A phenylalanine sits among methionines and an isoleucine on the helical face of the target, a DUF2274 domain-containing protein. Beside this nonpolar patch runs a strand whose edge is available for backbone pairing.

Target sequence: MSKLRLGPIAEDRPVKVTVELSGGVMRDLADYARVHARANGLTEPLPVERLIAPMIERFMSGDREFGKLRRRS

The starting design is a 78-residue minibinder: SNSSSTASALALLLAEALHAIAAALEEAESESDEPRVRLYLKDEGGNDFAETEMTFPKRDAPALRRTGERYLERYLRQ

Predicted starting complex, target first:
Amino acid sequence: MSKLRLGPIAEDRPVKVTVELSGGVMRDLADYARVHARANGLTEPLPVERLIAPMIERFMSGDREFGKLRRRS
Amino acid sequence: SNSSSTASALALLLAEALHAIAAALEEAESESDEPRVRLYLKDEGGNDFAETEMTFPKRDAPALRRTGERYLERYLRQ
């Protein structure tokens, strides 16, 4: 295998995904941010943008069926 | 329980997000096994509300899709 060939440049762009939030979901996320701020002694709630990925990651890490499916892939 | 409507709304968000992420991973031409996924969140009017970034292995796509289907089924049945 040739080591002289330049491989792909590590400038991969992120894969873009769009999700539309209902007004109900948006209100619930704002409420979550306020509760989170009180529980952690923050003066202001964090922007919801900063909470979404941690929330998804925590929910997925606790999902035992997802874990089983992932191991079978 | 302090937030049953919140749990339902989160299930719908997860269902839609995981399904979209799975589809995007399956179509991605990235050479990385774990591409970065930028999630754009829009309100009901289609306006950008927020964006965030996560990493998922491409091999997770079938599991993400099935998990999204599970969450949607739960949301619809309540």

All structures and binding effects here are computed, not measured, and may be mistaken.

The binder's first strand pairs with the target's from Val15 to Leu21. Its first helix covers the phenylalanine, target Phe59, and its second helix lies against target Phe66 and Leu69. Each variant is made from the baseline, the best design so far, and all substitutions are in the binder.

With lysine in place of both Arg38 and Leu41, binding would probably be severely compromised. In the baseline, Arg38 rests on target Pro14, while Leu41 nestles among target Val19, Leu21 and Ile52. The variant cannot be placed reliably on the target. A charge in that nonpolar cluster is the likelier cause, though the substitutions are not separated here.

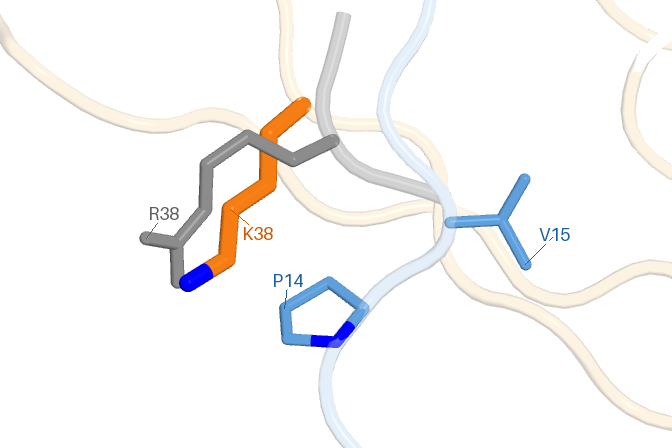
Lysine in place of Arg38, overlaid on the earlier design's pose, with the old side chain gray, the new one orange, and target Pro14 and Val15 blue. Here and below, any dashes link polar atoms that lie close in one sampled model; the discussion ignores those that don't recur across predictions.

Arginine in place of Leu13, threonine in place of Ser30 and valine in place of Ala63 are predicted to weaken binding greatly. No dependable complex emerges. Leu13 originally borders nonpolar target residues, Ala63 meets target Phe66 and Leu69, and Ser30 has no lasting contact. Either a misplaced charge or a crowded helix could explain the loss.

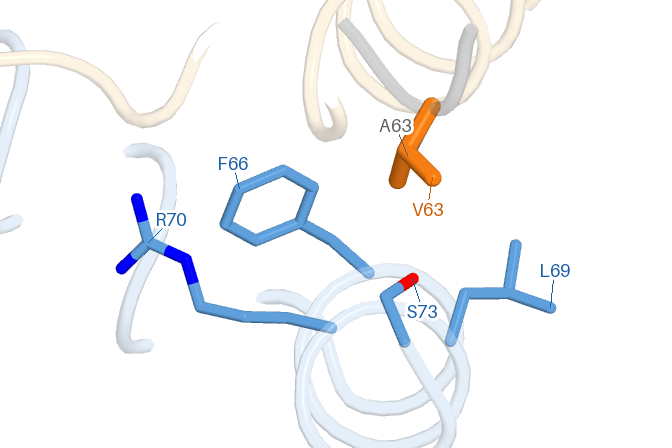
Valine in place of Ala63, beside target Phe66, Leu69, Arg70 and Ser73.

For alanine in place of Arg36 with lysine in place of Arg38, the predicted verdict is an equivalent binder. Position 36 loses its hydrogen bond to the backbone of target Asp12, but both residues keep their strand pairing and touch target Pro14. Tolerance of Lys38 here points to Lys41 as the earlier problem.

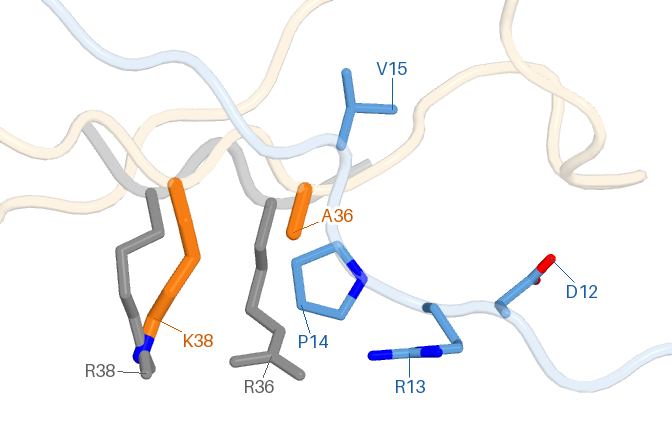
Alanine in place of Arg36 and lysine in place of Arg38, along target Asp12 to Val15.

The variant with glutamate in place of Arg66 probably binds about as well as the baseline. Either side chain leans from the second helix onto target Leu69, suggesting that this contact uses the carbon stem and is indifferent to charge.

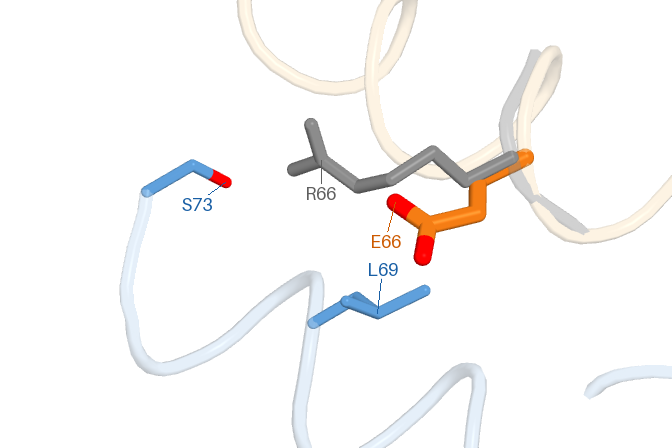
Glutamate in place of Arg66, near target Leu69 and Ser73.

With lysine in place of Leu10, glutamate in place of Tyr40 and alanine in place of Glu51, modelled affinity seems about the same. Position 10 loses target Met55, Glu40 keeps the strand pairing and the contact with target Lys16, and position 51 still only grazes target Glu49. A new contact between binder Glu16 and target Val19 may offset the loss.

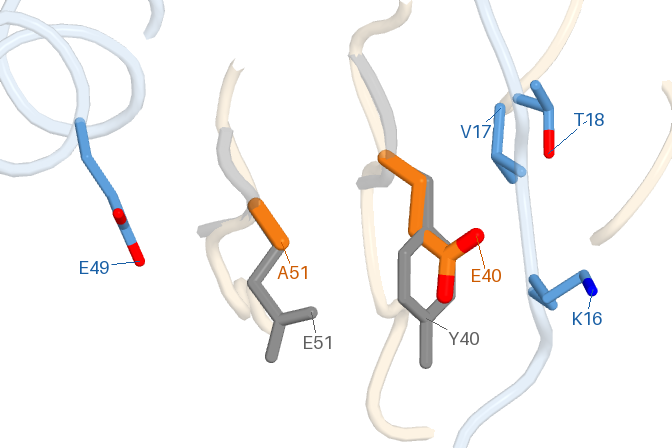
Glutamate in place of Tyr40 and alanine in place of Glu51, with target Lys16, Thr18 and Glu49.

With phenylalanine in place of Leu14 and proline in place of Leu64, the binder is expected to hold less tightly. Phe14 adds target Met55 to its neighbours, but Pro64 loses target Phe66, and the salt bridge from binder Asp60 to target Arg70 disappears. Proline, lacking a backbone amide hydrogen, plausibly distorts the second helix.

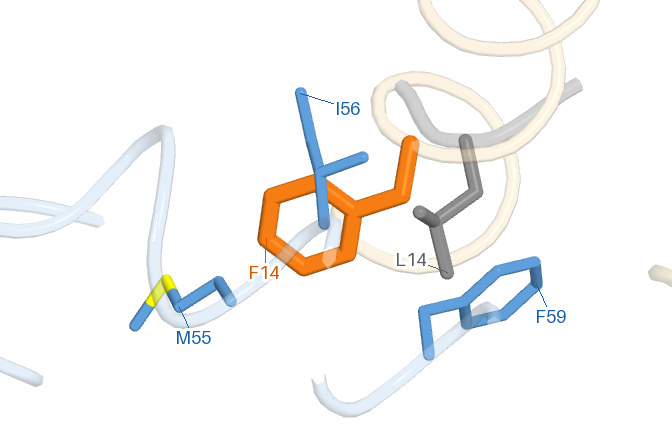
Phenylalanine in place of Leu14, against target Met55, Ile56 and Phe59.

Putting aspartate in place of Ala50 and proline in place of Arg70 would probably impair binding. Asp50 brings a negative charge close to target Glu49. Pro70 gives up the salt bridge to target Asp63, which also loses its hydrogen bond from binder Tyr71. Repulsion and helix disruption could both contribute.

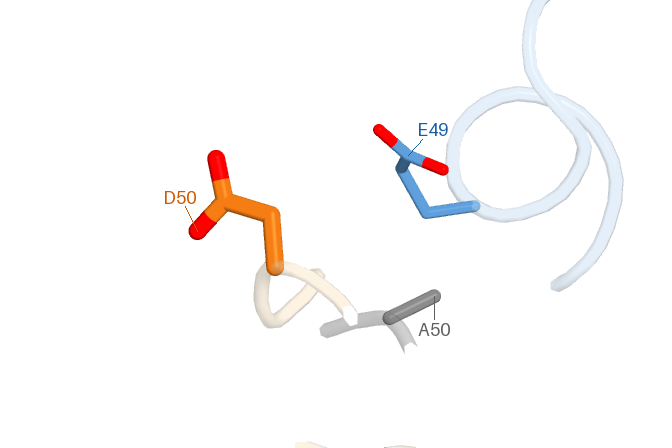
Aspartate in place of Ala50, next to target Glu49.

Isoleucine in place of Val37 is predicted to leave binding essentially unchanged. Both branched side chains suit a strand and rest on target Val17, and the extra carbon finds no new partner.

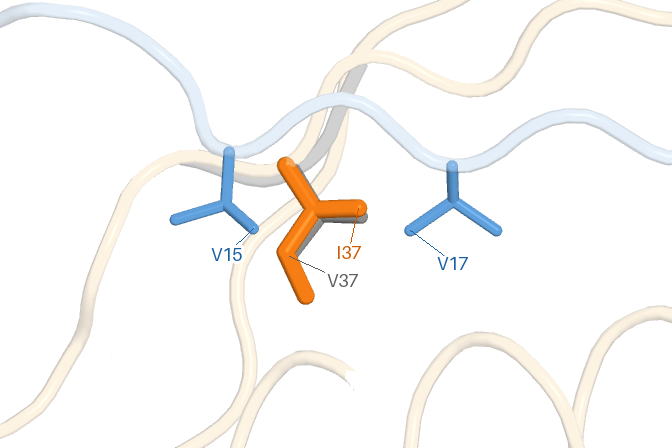
Isoleucine in place of Val37, beside target Val15 and Val17.

For glutamate in place of Tyr40 with tyrosine in place of Asp43, the computed verdict is an improved binder, which becomes the baseline. Glu40 forms a salt bridge with target Lys16, and Tyr43 offers target Met26 a ring instead of a carboxylate. Binder Ser5 also gains a hydrogen bond to target Asp28. The salt bridge is an appealing explanation, but Glu40 brought neither bridge nor gain in its earlier combination, so context seems to matter.

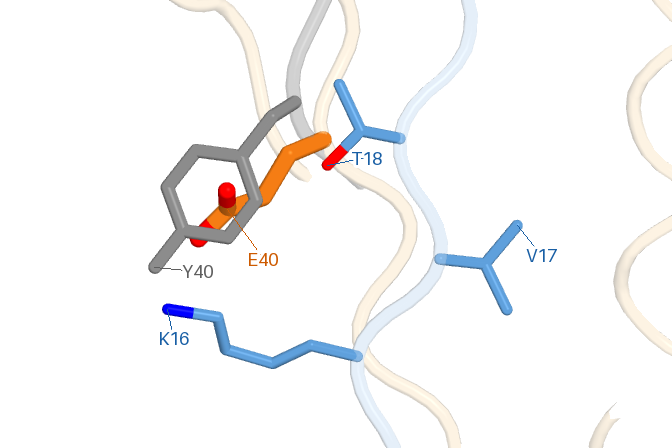
Glutamate in place of Tyr40, across from target Lys16, Val17 and Thr18.

With asparagine in place of Leu18 and arginine in place of Lys42, predicted affinity is lower than the new baseline's. Arg42 preserves the strand pairing and the contact with target Thr18. Asn18 still meets target Met60, but binder Leu14 loses that methionine and binder Tyr71 loses target Phe59. A polar amide probably suits this oily patch poorly.

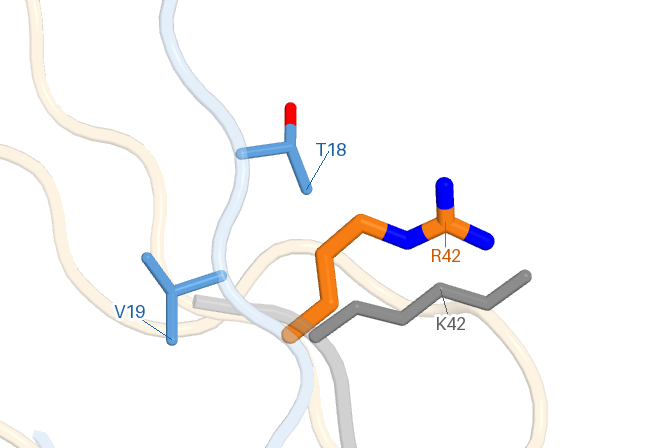
Arginine in place of Lys42, by target Thr18 and Val19.

With tyrosine in place of Leu41, the modelled binder appears to bind far less tightly. Leucine touches target Leu21 and Ile52, whereas tyrosine retains only Ile52. Together with the lysine result, this suggests a snug nonpolar pocket that accepts neither a charge nor a bulky polar ring.

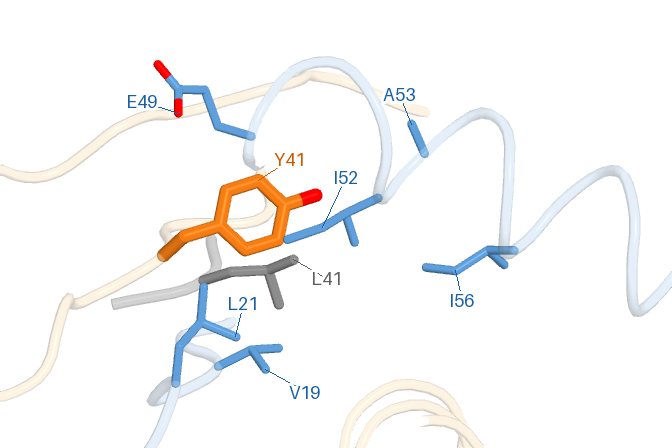
Tyrosine in place of Leu41, among target Val19, Leu21, Ile52 and Ile56.

With phenylalanine in place of Ala7, serine in place of Glu16 and leucine in place of Glu40, binding would probably suffer. Phe7 finds no stable partner, and Ser16 scarcely reaches target Val19, which Glu16 lay against. Leu40 touches target Lys16 and Thr18 but cannot form the salt bridge. That loss may matter, though it is not isolated.

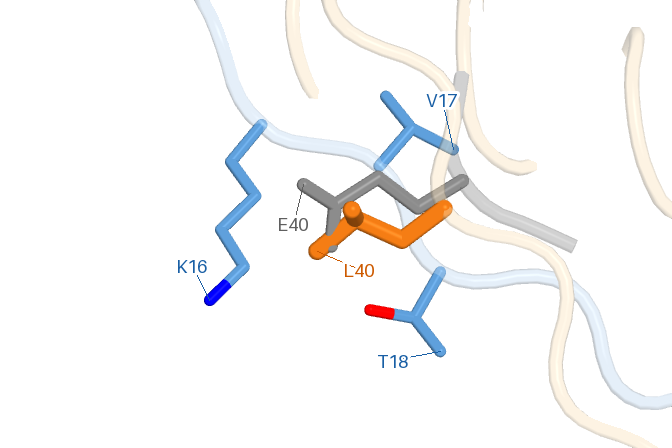
Leucine in place of Glu40, across from target Lys16, Val17 and Thr18.

Threonine in place of Ser5 is predicted to weaken binding. This loop position loses its hydrogen bond to target Asp28, and binder Leu13, Leu14 and Glu16 lose contacts too. Since threonine keeps a hydroxyl, its added methyl may act by shifting how the first helix sits.

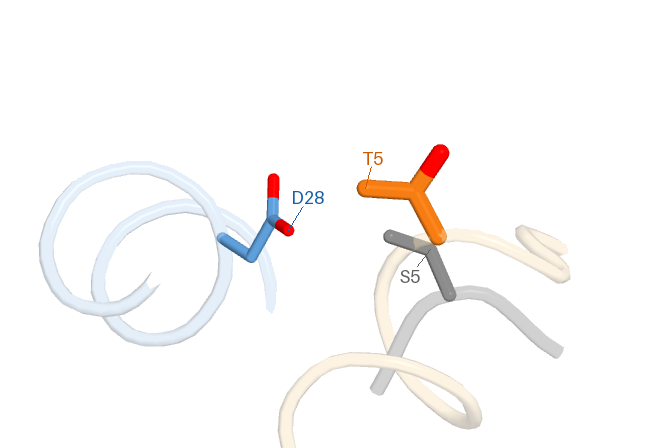
Threonine in place of Ser5, near target Asp28.

For valine in place of Arg74, the predicted verdict is an impaired binder. Arginine only brushes target Phe59 and valine makes no lasting contact, so direct contacts explain little. Valine's low helix propensity may unsettle nearby binder Tyr71, which no longer rests against target Asp63.

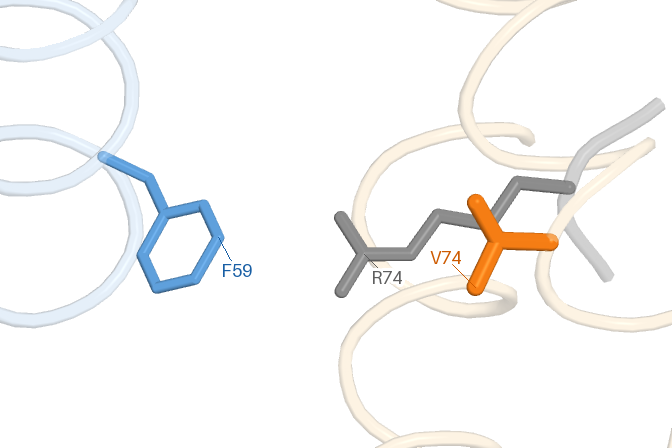
Valine in place of Arg74, near target Phe59.

The variant with tyrosine in place of Phe56 and threonine in place of Asp60 is expected to bind much worse. Tyr56 engages target Phe66 more fully, but Thr60 forfeits the salt bridge to target Arg70. Binder Ala63 and Arg66 also lose contacts, suggesting that the second helix slips, though either substitution could be responsible.

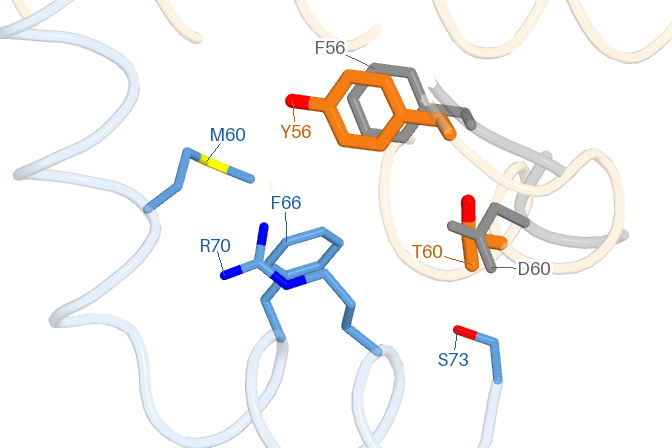
Tyrosine in place of Phe56 and threonine in place of Asp60, with target Met60, Phe66, Arg70 and Ser73.

With methionine in place of Leu64, computed affinity is higher, and this variant becomes the baseline. Met64 keeps target Phe66 and also reaches target Met60, presumably because its longer, flexible chain fits between them. Binder Leu10 gains target Asp28, Leu29 and Tyr32. Binder Ser5 loses its hydrogen bond, so that bond seems dispensable here.

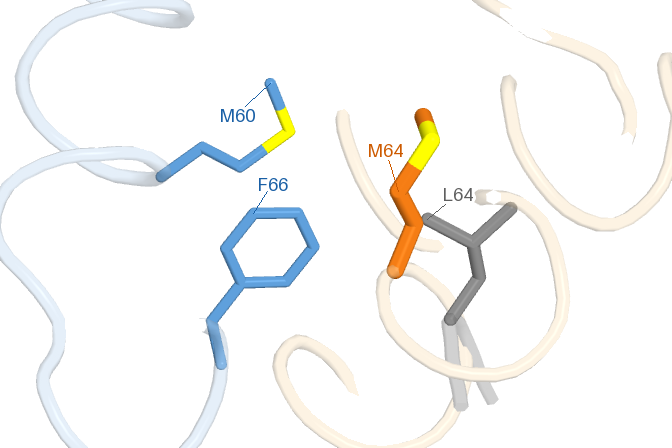
Methionine in place of Leu64, beside target Met60 and Phe66.

With tryptophan in place of Arg38 and aspartate in place of Tyr43, the binder is predicted to hold about as tightly. Trp38 adds contact with target Lys16. Asp43 keeps target Met26 but loses target Leu21, and binder Phe49 now touches both. Either Tyr43 contributes little or the changes cancel, and the baseline stays.

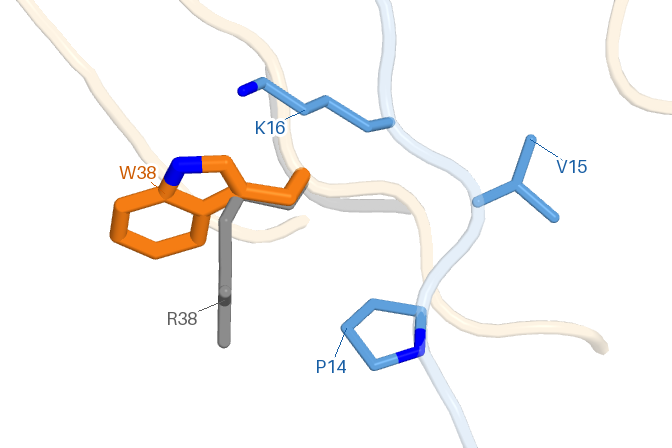
Tryptophan in place of Arg38, by target Pro14, Val15 and Lys16.

With serine in place of Ala9, leucine in place of Arg38 and glutamate in place of Pro62, binding would probably improve, and all three are carried forward. Ser9 hydrogen-bonds to target Asp28, which alanine only skimmed. Leu38 keeps arginine's contacts. Position 62 stays off the interface, although removing proline may steady the second helix. None can be credited alone.

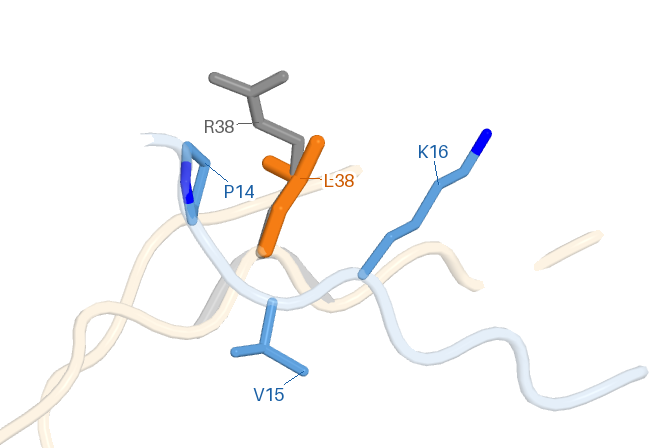
Leucine in place of Arg38, by target Pro14, Val15 and Lys16.

Tyrosine in place of Ala63 is predicted to weaken binding sharply. Alanine fits against target Phe66, Leu69 and Arg70. Tyrosine loses the arginine, and binder Arg66 parts from target Leu69. The ring probably wedges the helices apart, consistent with the earlier variant containing Val63.

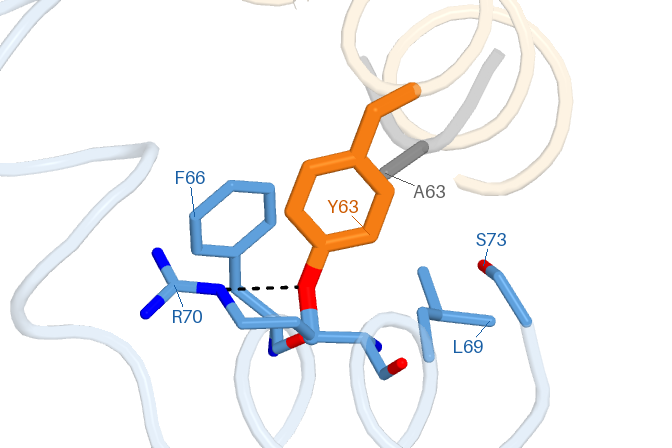
Tyrosine in place of Ala63, beside target Phe66, Leu69, Arg70 and Ser73.

The best design overall carries Ser9, Leu38, Glu40, Tyr43, Glu62 and Met64, and is predicted to bind far better than the start, with a confidently modelled interface: SNSSSTASSLALLLAEALHAIAAALEEAESESDEPRVLLELKYEGGNDFAETEMTFPKRDAEAMRRTGERYLERYLRQ

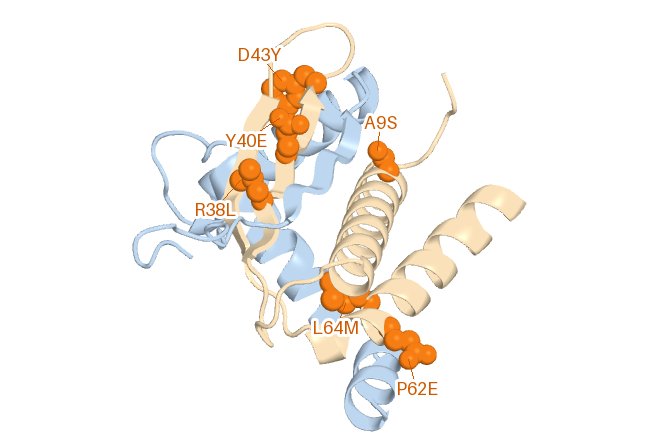
The final complex, with the target pale blue, the binder pale orange and side chains that differ from the start as orange spheres.

The predictions favor a binder whose residues 36 to 42 pair with the target's strand, with leucine at 41 against target Leu21 and Ile52, and probably glutamate at 40 opposite target Lys16. Binder positions 36 to 38 tolerate varied side chains. On the first helix, the favored design keeps leucines at 13, 14 and 18 over target Leu21, Phe59 and Met60, with a serine within reach of target Asp28.

On the second helix, the predictions favor a small alanine at 63, methionine at 64 spanning target Met60 and Phe66, and salt bridges from binder Asp60 to target Arg70 and from binder Arg70 to target Asp63. They argue most clearly against bulk at binder positions 41 and 63. Combined substitutions also suggest avoiding charged or polar groups in the nonpolar core, an acid beside target Glu49, and proline within the second helix.